A tyrosine juts from a helical face of the target, a type II toxin-antitoxin system RelE/ParE family toxin from Bacteroidales. It shares that face with several aliphatic side chains and a scattering of acidic ones.

Target sequence: MQTCEIRILPEAEDFLSILPQTLVKEGYLSTYEAAEKIVDDIVDFISQLPNVPHYKIADSLAYHFAYLGVDIEYAFFRRKSARKTTWYVFFEQNQGRILVKHITNNWVEGQYIR

Starting design, a 69-residue minibinder: QDEFERRLALLTDEEQDEFFPRRFKQRQVIKAQLAAEGVDDEDEIAEIHKQAGLDLLIQFAAEVQRRRQ

Backbone model:
């Protein structure tokens, strides 16, 4: 089995680094400990990107994500403890390399992903 | 309200924006270290992260206090 190099680009890394603060301050979670576990789960999912289904954005919705590039794909997961939230990871893939460019969820950008 | 959250509330928004990237990197280093050592007890892992985070925040707050002078 060939290994795949996975890199998290600056925008996505910045998102992950401040996500605990965002989740607690906006009232979605009560503790930073709980928020940090969400980040852990996202990082774990990113490490598994070569082993999960990859999807392309529907042409009718491509406007919103056009800034990410022409060959952008995504994958998603839901935490068992929070089934109503879908986390989306957007990435570019090229010959054994995955570049994670954007991370979001259905509450923020779900209308553009469907 | 735990000690981490109490101390964090004393930082400005800009100071928190500087702290959390350091905390993210700290968590990744600790996670890799614990995996290499074979630590898999969830309660032990959580306590290690909690103490490390508090220690980092105390150190960061002292750094910020010196800058204000």
């Amino acid at each position: 089995m060939q290994t795949c190099e996975i890199r998290i680009l600056p925008e996505a890394e910045d998102f992950l680094s401040i996500l605990p603060q965002t989740l607690v301050k906006e009232g979605y979670l009560s503790t930073y400990e709980a928020a940090e576990k969400i980040v852990d789960d996202i990082v774990d999912f990113i490490s598994q990107l070569p082993n999960v289904p990859h999807y392309k954005i529907a042409d009718s919705l491509a406007y919103h994500f056009a800034y990410l590039g022409v060959d952008i794909e995504y994958a998603f997961f839901r935490r068992k403890s929070a089934r109503k939230t879908t986390w989306y990871v957007f990435f570019e893939q090229n010959q054994g390399r995955i570049l994670v460019k954007h991370i979001t969820n259905n509450w923020v950008e779900g209308q553009y992903i469907r | 309200q735990d000690e981490f959250e109490r101390r964090l509330a004393l930082l400005t928004d800009e100071e928190q924006d500087e702290f959390f990237p350091r905390r993210f990197k700290q968590r990744q280093v600790i996670k890799a270290q614990l995996a290499a050592e074979g630590v898999d007890d969830e309660d032990e892992i959580a306590e290690i992260h909690k103490q490390a985070g508090l220690d980092l925040l105390i150190q960061f707050a002292a750094e910020v206090q010196r800058r204000r002078q």

Phe4, Glu5 and Leu8 in the binder's first helix gather around that tyrosine, Tyr32. The second helix supplies the rest of the interface, including two aromatic rings, Phe20 and Phe24, and three basic residues, Arg23, Arg27 and Lys31. All structures and binding outcomes here are computed, and none has been tested by experiment. Each variant is made from, and compared with, the best design so far, called the parent sequence.

## Variant 1: L10Q/Q28R

My read on L10Q/Q28R is a large predicted loss in affinity. In the parent sequence, Leu10 in helix 1 has no lasting contact with the target, and Gln28 in helix 2 only grazes the target's Asp40 and Val43. The variant cannot be placed reliably on the target, so the contacts offer no explanation, and neither mutation can be singled out. Both are dropped.

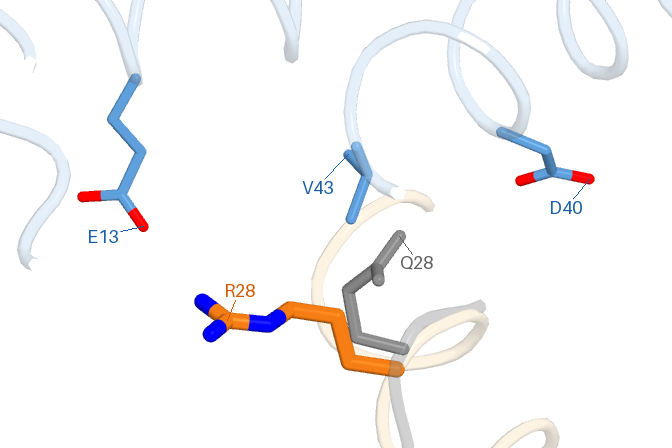
Q28R laid onto the earlier design's pose, with the old side chain gray, the new one orange, and target residues Glu13, Asp40 and Val43 blue. Each close-up shows one of several predicted models, with close polar atoms joined by dashes; only those that persist from model to model count as bonds in the text.

## Variant 2: D13E

Assuming the binder acquires D13E, the complex is expected to be about as stable as before. Asp13 in helix 2 forms a salt bridge with the target's Lys25, while the longer glutamate finds no regular partner. That bridge seems to contribute little, as is common for ion pairs exposed to water. Asp13 stays.

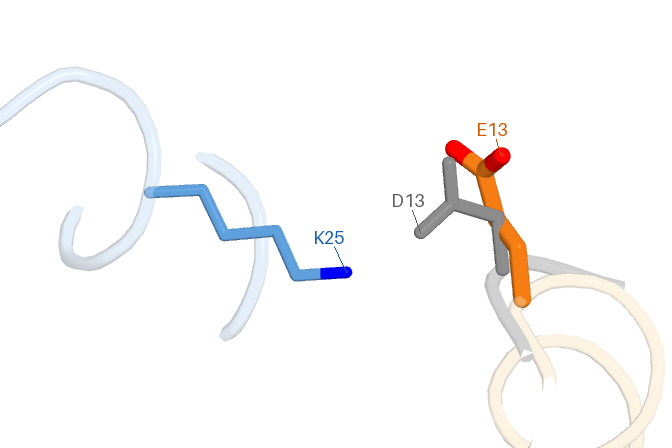
D13E beside the target's Lys25.

## Variant 3: R23P

The way I see the prediction, R23P is a large loss for binding. Arg23 pairs with the target's Glu36, and with proline there is no credible bound arrangement. Proline removes the charge and also lacks the backbone hydrogen that a helix needs, so it may distort helix 2 in the middle of the interface. Arg23 is retained.

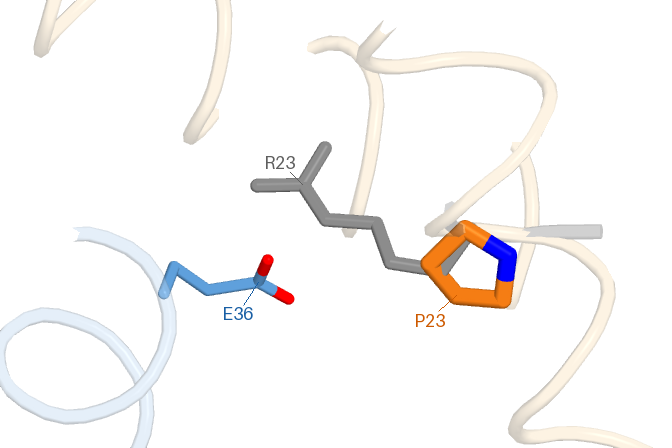
R23P with the target's Glu36.

## Variant 4: F20W

When F20W is modeled, the complex is greatly stabilized. Phe20 rests against the target's Gln21 and Tyr32. Tryptophan keeps both contacts, extends to the target's Pro20 and Glu36, and adds a hydrogen bond to Gln21. The larger indole probably fills this space more completely, and it brings a hydrogen-bond donor that phenylalanine lacks. F20W enters the parent sequence.

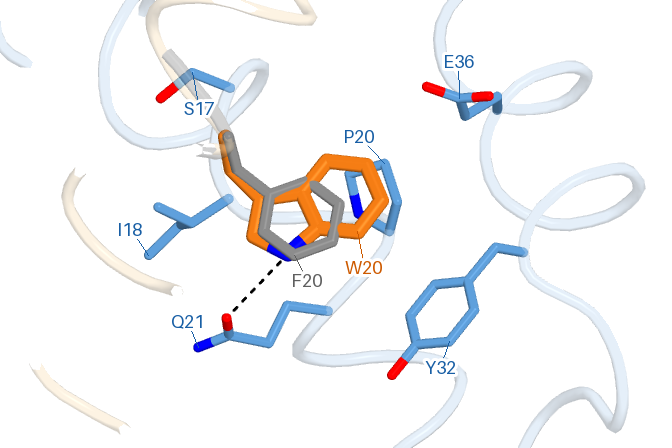
F20W among target residues Ser17, Ile18, Pro20, Gln21, Tyr32 and Glu36.

## Variant 5: P21R

Compared with the parent sequence, P21R produces tighter predicted binding. Pro21 in helix 2 touches the target's Ser17, and arginine preserves that contact while forming a salt bridge with the target's Asp14. The binder's Asp17 also settles against the target's Ile18. Both the new charge pair and the removal of a proline from the helix could contribute. P21R is carried forward.

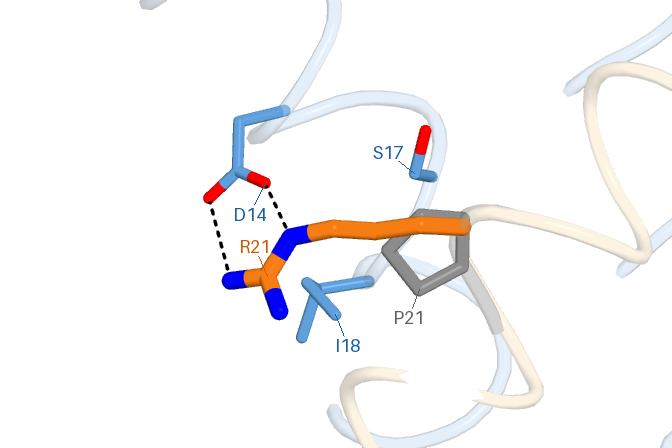
P21R with the target's Asp14, Ser17 and Ile18.

## Variant 6: R21M

My read on R21M is a predicted loss in affinity. Methionine lies against the target's Glu13, Asp14 and Ser17 but cannot reproduce the salt bridge to Asp14. The binder's Asp17 also loses its contact with the target's Ile18 and a hydrogen bond to Gln21. Methionine suits a helix well, so arginine's advantage here probably comes from its charge, offered to an acidic patch. Arg21 stays.

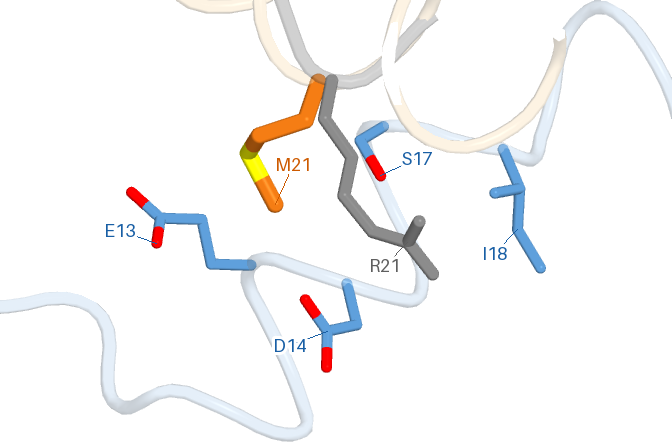
R21M near the target's Glu13, Asp14, Ser17 and Ile18.

## Variant 7: D40T

If the binder acquires D40T, the computed stability of the complex stays about the same. The binder's Asp40, distinct from the target residue of the same name, sits in a loop. Neither aspartate nor threonine engages the target from there, which fits the outcome. The mutation is not kept.

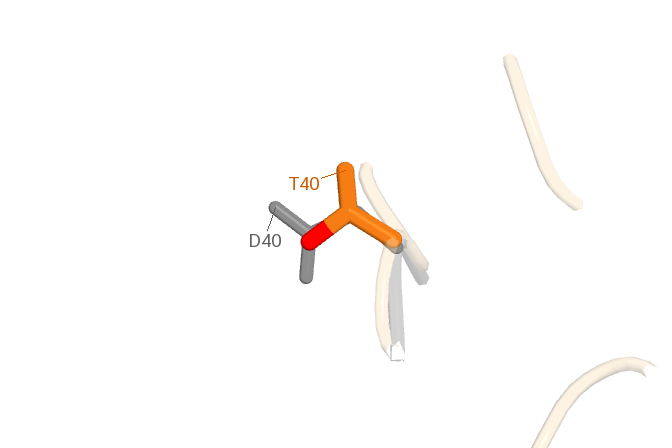
D40T in the binder, with no target residue close enough to draw.

## Variant 8: R23H/K50T

As I see it, R23H/K50T is a large predicted loss for binding. Histidine still leans on the target's Glu36, but a hydrogen bond replaces arginine's salt bridge. Binder position 50, in helix 3, has no consistent target contact as either lysine or threonine. A shorter, mostly neutral histidine is plausibly a poorer partner for glutamate, though this variant cannot separate the two mutations. Both are discarded.

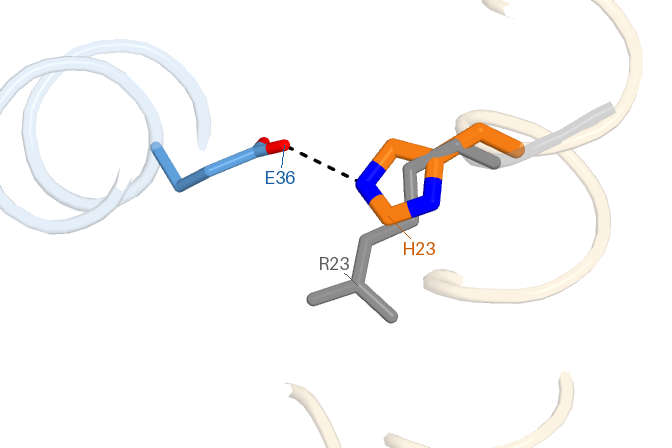
R23H beside the target's Glu36.

## Variant 9: K50I

Modeling K50I strongly destabilizes the complex. Lys50 has no regular target partner, whereas isoleucine touches the target's Glu33, and the binder's Gln1 gains a contact with the target's Thr31. These added contacts do not explain the loss. The result does show that position 50 can matter on its own, a reason not to blame the previous variant entirely on histidine. Lys50 remains.

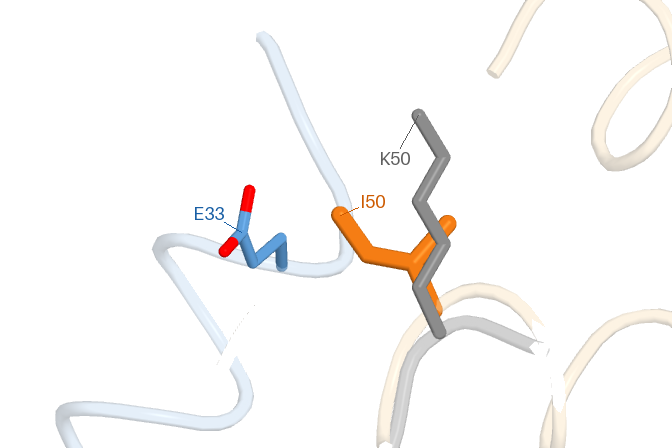
K50I with the target's Glu33.

## Variant 10: V29A

Set against the parent sequence, V29A gives roughly equivalent predicted binding. Val29 belongs to helix 2, but neither it nor alanine makes a lasting target contact. Even on the main binding helix, trimming a side chain outside the interface can evidently cost little. The parent sequence is unchanged.

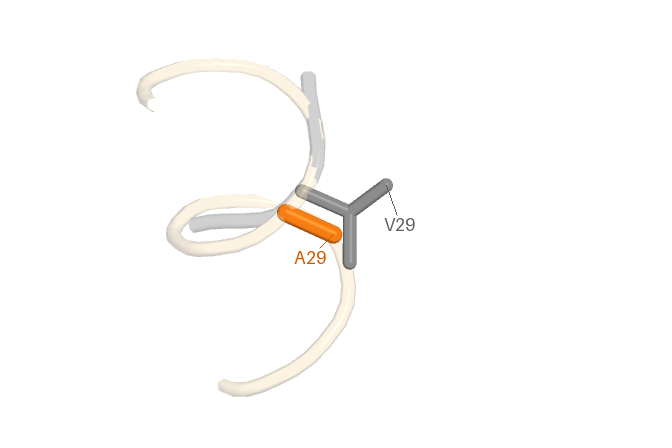
V29A in the binder, with no target residue near enough to show.

## Variant 11: Q16R

My read on Q16R is no real difference in predicted affinity. Gln16 in helix 2 hydrogen-bonds to the target's Lys25, while arginine only brushes the target's Gln21. The binder's Asp17 loses its hydrogen bond to Gln21 as well. Neither bond appears essential, perhaps because water can satisfy the same groups. Gln16 stays.

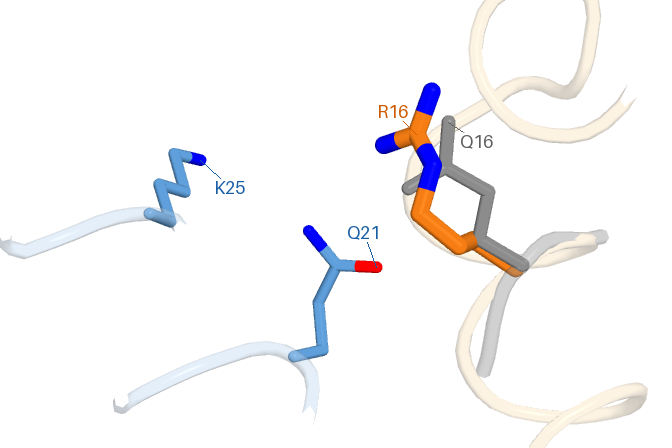
Q16R near the target's Gln21 and Lys25.

## Variant 12: Q16D/W20L

Assuming the binder acquires Q16D/W20L, the complex is expected to be far less stable. Asp16 hydrogen-bonds to the target's Gln21 instead of Lys25. Leu20 touches the target's Ile18, Gln21 and Tyr32, but gives up tryptophan's contacts with Pro20 and Glu36 and its hydrogen bond to Gln21. Elsewhere, the binder's Asp17 lets go of Ile18 and Gln21, and its Arg23 no longer lies against Glu36.

Given the gain from F20W, losing the indole is the likelier cause, although Q16D is not tested alone. Neither mutation is kept.

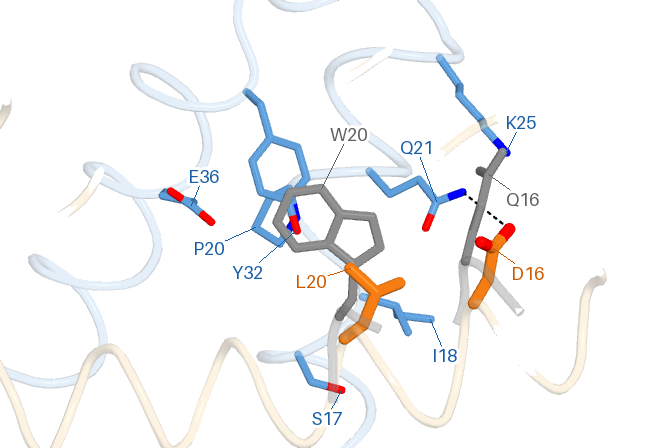
Q16D/W20L among target residues including Ile18, Pro20, Gln21, Lys25, Tyr32 and Glu36.

## Variant 13: Q16M/D17E

The way I see it, Q16M/D17E is close to a non-event for predicted binding. Met16 trades the hydrogen bond to the target's Lys25 for packing against Gln21 and Lys25. Glu17, like aspartate, touches the target's Ile18, and its hydrogen bond to Gln21 now involves the backbone.

The binder's Glu5 and Asp13 gain backbone-mediated hydrogen bonds to the target's Tyr32 and Gln21, respectively, while its Phe4 and Arg23 lose their packing against Tyr32 and Glu36. These exchanges may simply cancel. The parent sequence stands.

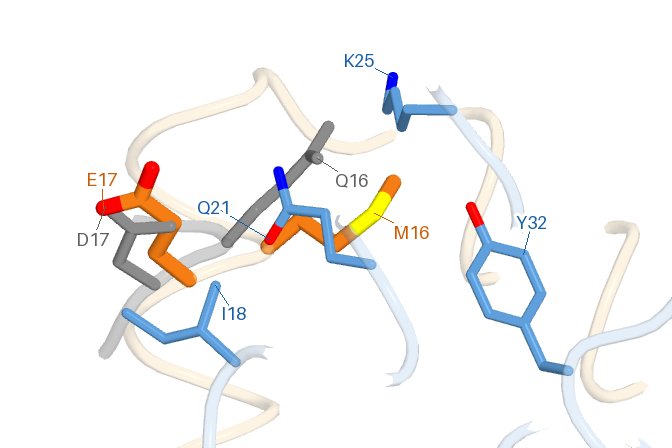
Q16M/D17E with the target's Ile18, Gln21, Lys25 and Tyr32.

## Variant 14: R21A/R23W

When R21A/R23W is modeled, the complex is greatly destabilized. Ala21 scarcely reaches the target's Ser17 and loses the salt bridge to Asp14. Trp23 spreads over the target's Pro20, Glu36 and Val39 but has no charge to pair with Glu36. Packing also disappears between the binder's Asp17 and the target's Ile18, and between the binder's Arg27 and Glu36. The extra aromatic surface apparently cannot make up for two lost ion pairs, though each mutation's share is unknown. Both arginines stay.

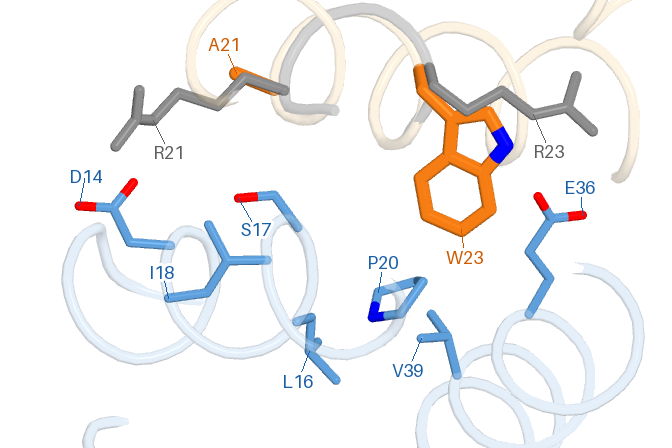
R21A/R23W among target residues including Asp14, Ser17, Pro20, Glu36 and Val39.

## Variant 15: F24I

Compared with the parent sequence, F24I produces much looser predicted binding. Phe24 nestles among the target's Glu13, Leu16, Ser17, Val39 and Val43, and the isoleucine variant yields no dependable model of the complex. Hydrophobicity alone seems insufficient for this largely nonpolar patch. A shorter, branched side chain probably cannot match the reach and flat face of the ring. Phe24 is retained.

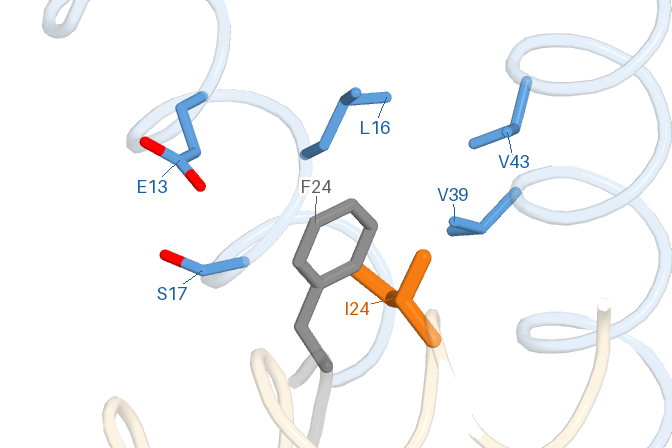
F24I with the target's Glu13, Leu16, Ser17, Val39 and Val43.

## Variant 16: D17N/K31R

My read on D17N/K31R is a predicted gain in affinity. Asn17 keeps aspartate's contact with the target's Ile18 and its hydrogen bond to Gln21. Farther along helix 2, Lys31 pairs only with the target's Asp44, whereas arginine bridges to both Asp40 and Asp44 and also rests against Asp40.

The broad guanidinium group is well suited to spanning two carboxylates, but removing a negative charge at position 17 could also help against this acidic face. The credit cannot be divided, and both mutations are carried forward.

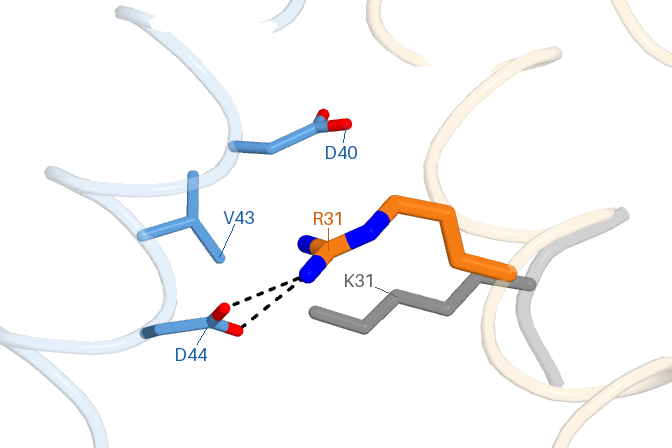
K31R with the target's Asp40, Val43 and Asp44.

## Variant 17: F4N

If the binder acquires F4N, the complex is expected to be less stable. Phe4 in helix 1 lies against the target's Tyr32, and the small, polar asparagine holds no contact with the target. This suggests that covering the tyrosine from helix 1 makes a useful contribution. Phe4 stays.

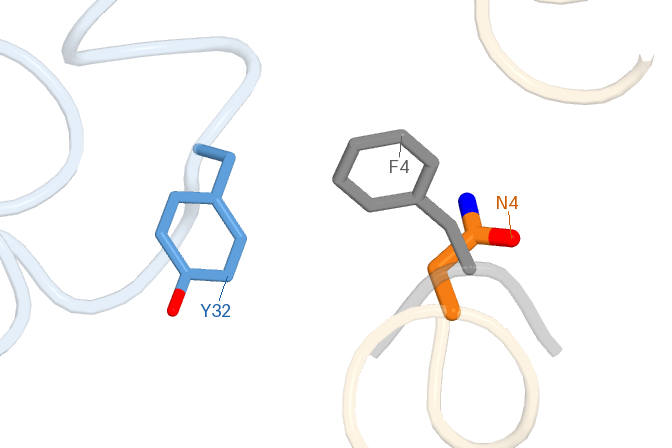
F4N beside the target's Tyr32.

## What the predictions favor

The best design overall carries D17N/F20W/P21R/K31R. It is predicted to bind far better than the starting design, and its interface is modeled with confidence.

Final sequence: QDEFERRLALLTDEEQNEFWRRRFKQRQVIRAQLAAEGVDDEDEIAEIHKQAGLDLLIQFAAEVQRRRQ

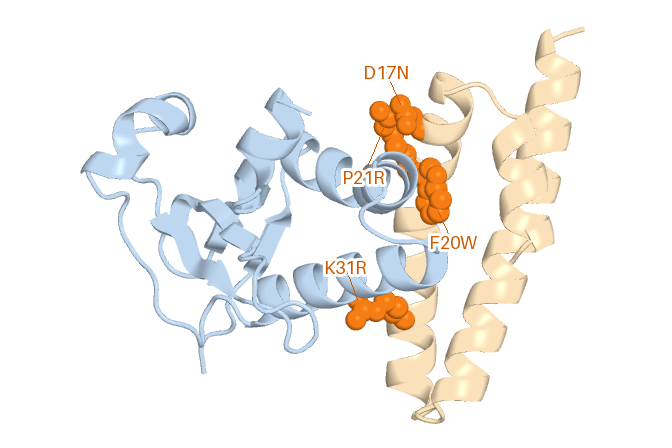
The whole final complex, with the target pale blue, the binder pale orange, and the side chains changed by D17N/F20W/P21R/K31R as orange spheres.

The predictions favor a binder whose second helix presents two aromatic anchors. Position 20 does best with tryptophan, which spans the target's Pro20, Gln21, Tyr32 and Glu36 and hydrogen-bonds to Gln21. Position 24 favors phenylalanine over the target's Leu16, Val39 and Val43. Helix 1 adds support, with Phe4 joining Glu5 and Leu8 around the target's Tyr32.

Around these anchors, the models favor arginines facing the target's acids: binder Arg21 with Asp14, Arg23 with Glu36, Arg27 with Glu36 and Asp40, and Arg31 with Asp40 and Asp44. The evidence for charge is cleanest at position 21. Arg27 is never mutated, Arg31 arrives together with Asn17, and Arg23 is replaced alone only by proline. The binder's polar contacts with the target's Lys25, from positions 13 and 16, look more negotiable, and positions 29 and 40 tolerate the mutations tried.

The predictions argue against proline within the binding helix, against smaller aliphatic side chains in place of the aromatic anchors, and against trading the arginine salt bridges for nonpolar contact. They also favor leaving the binder's Lys50 alone, even though it has no lasting contact with the target.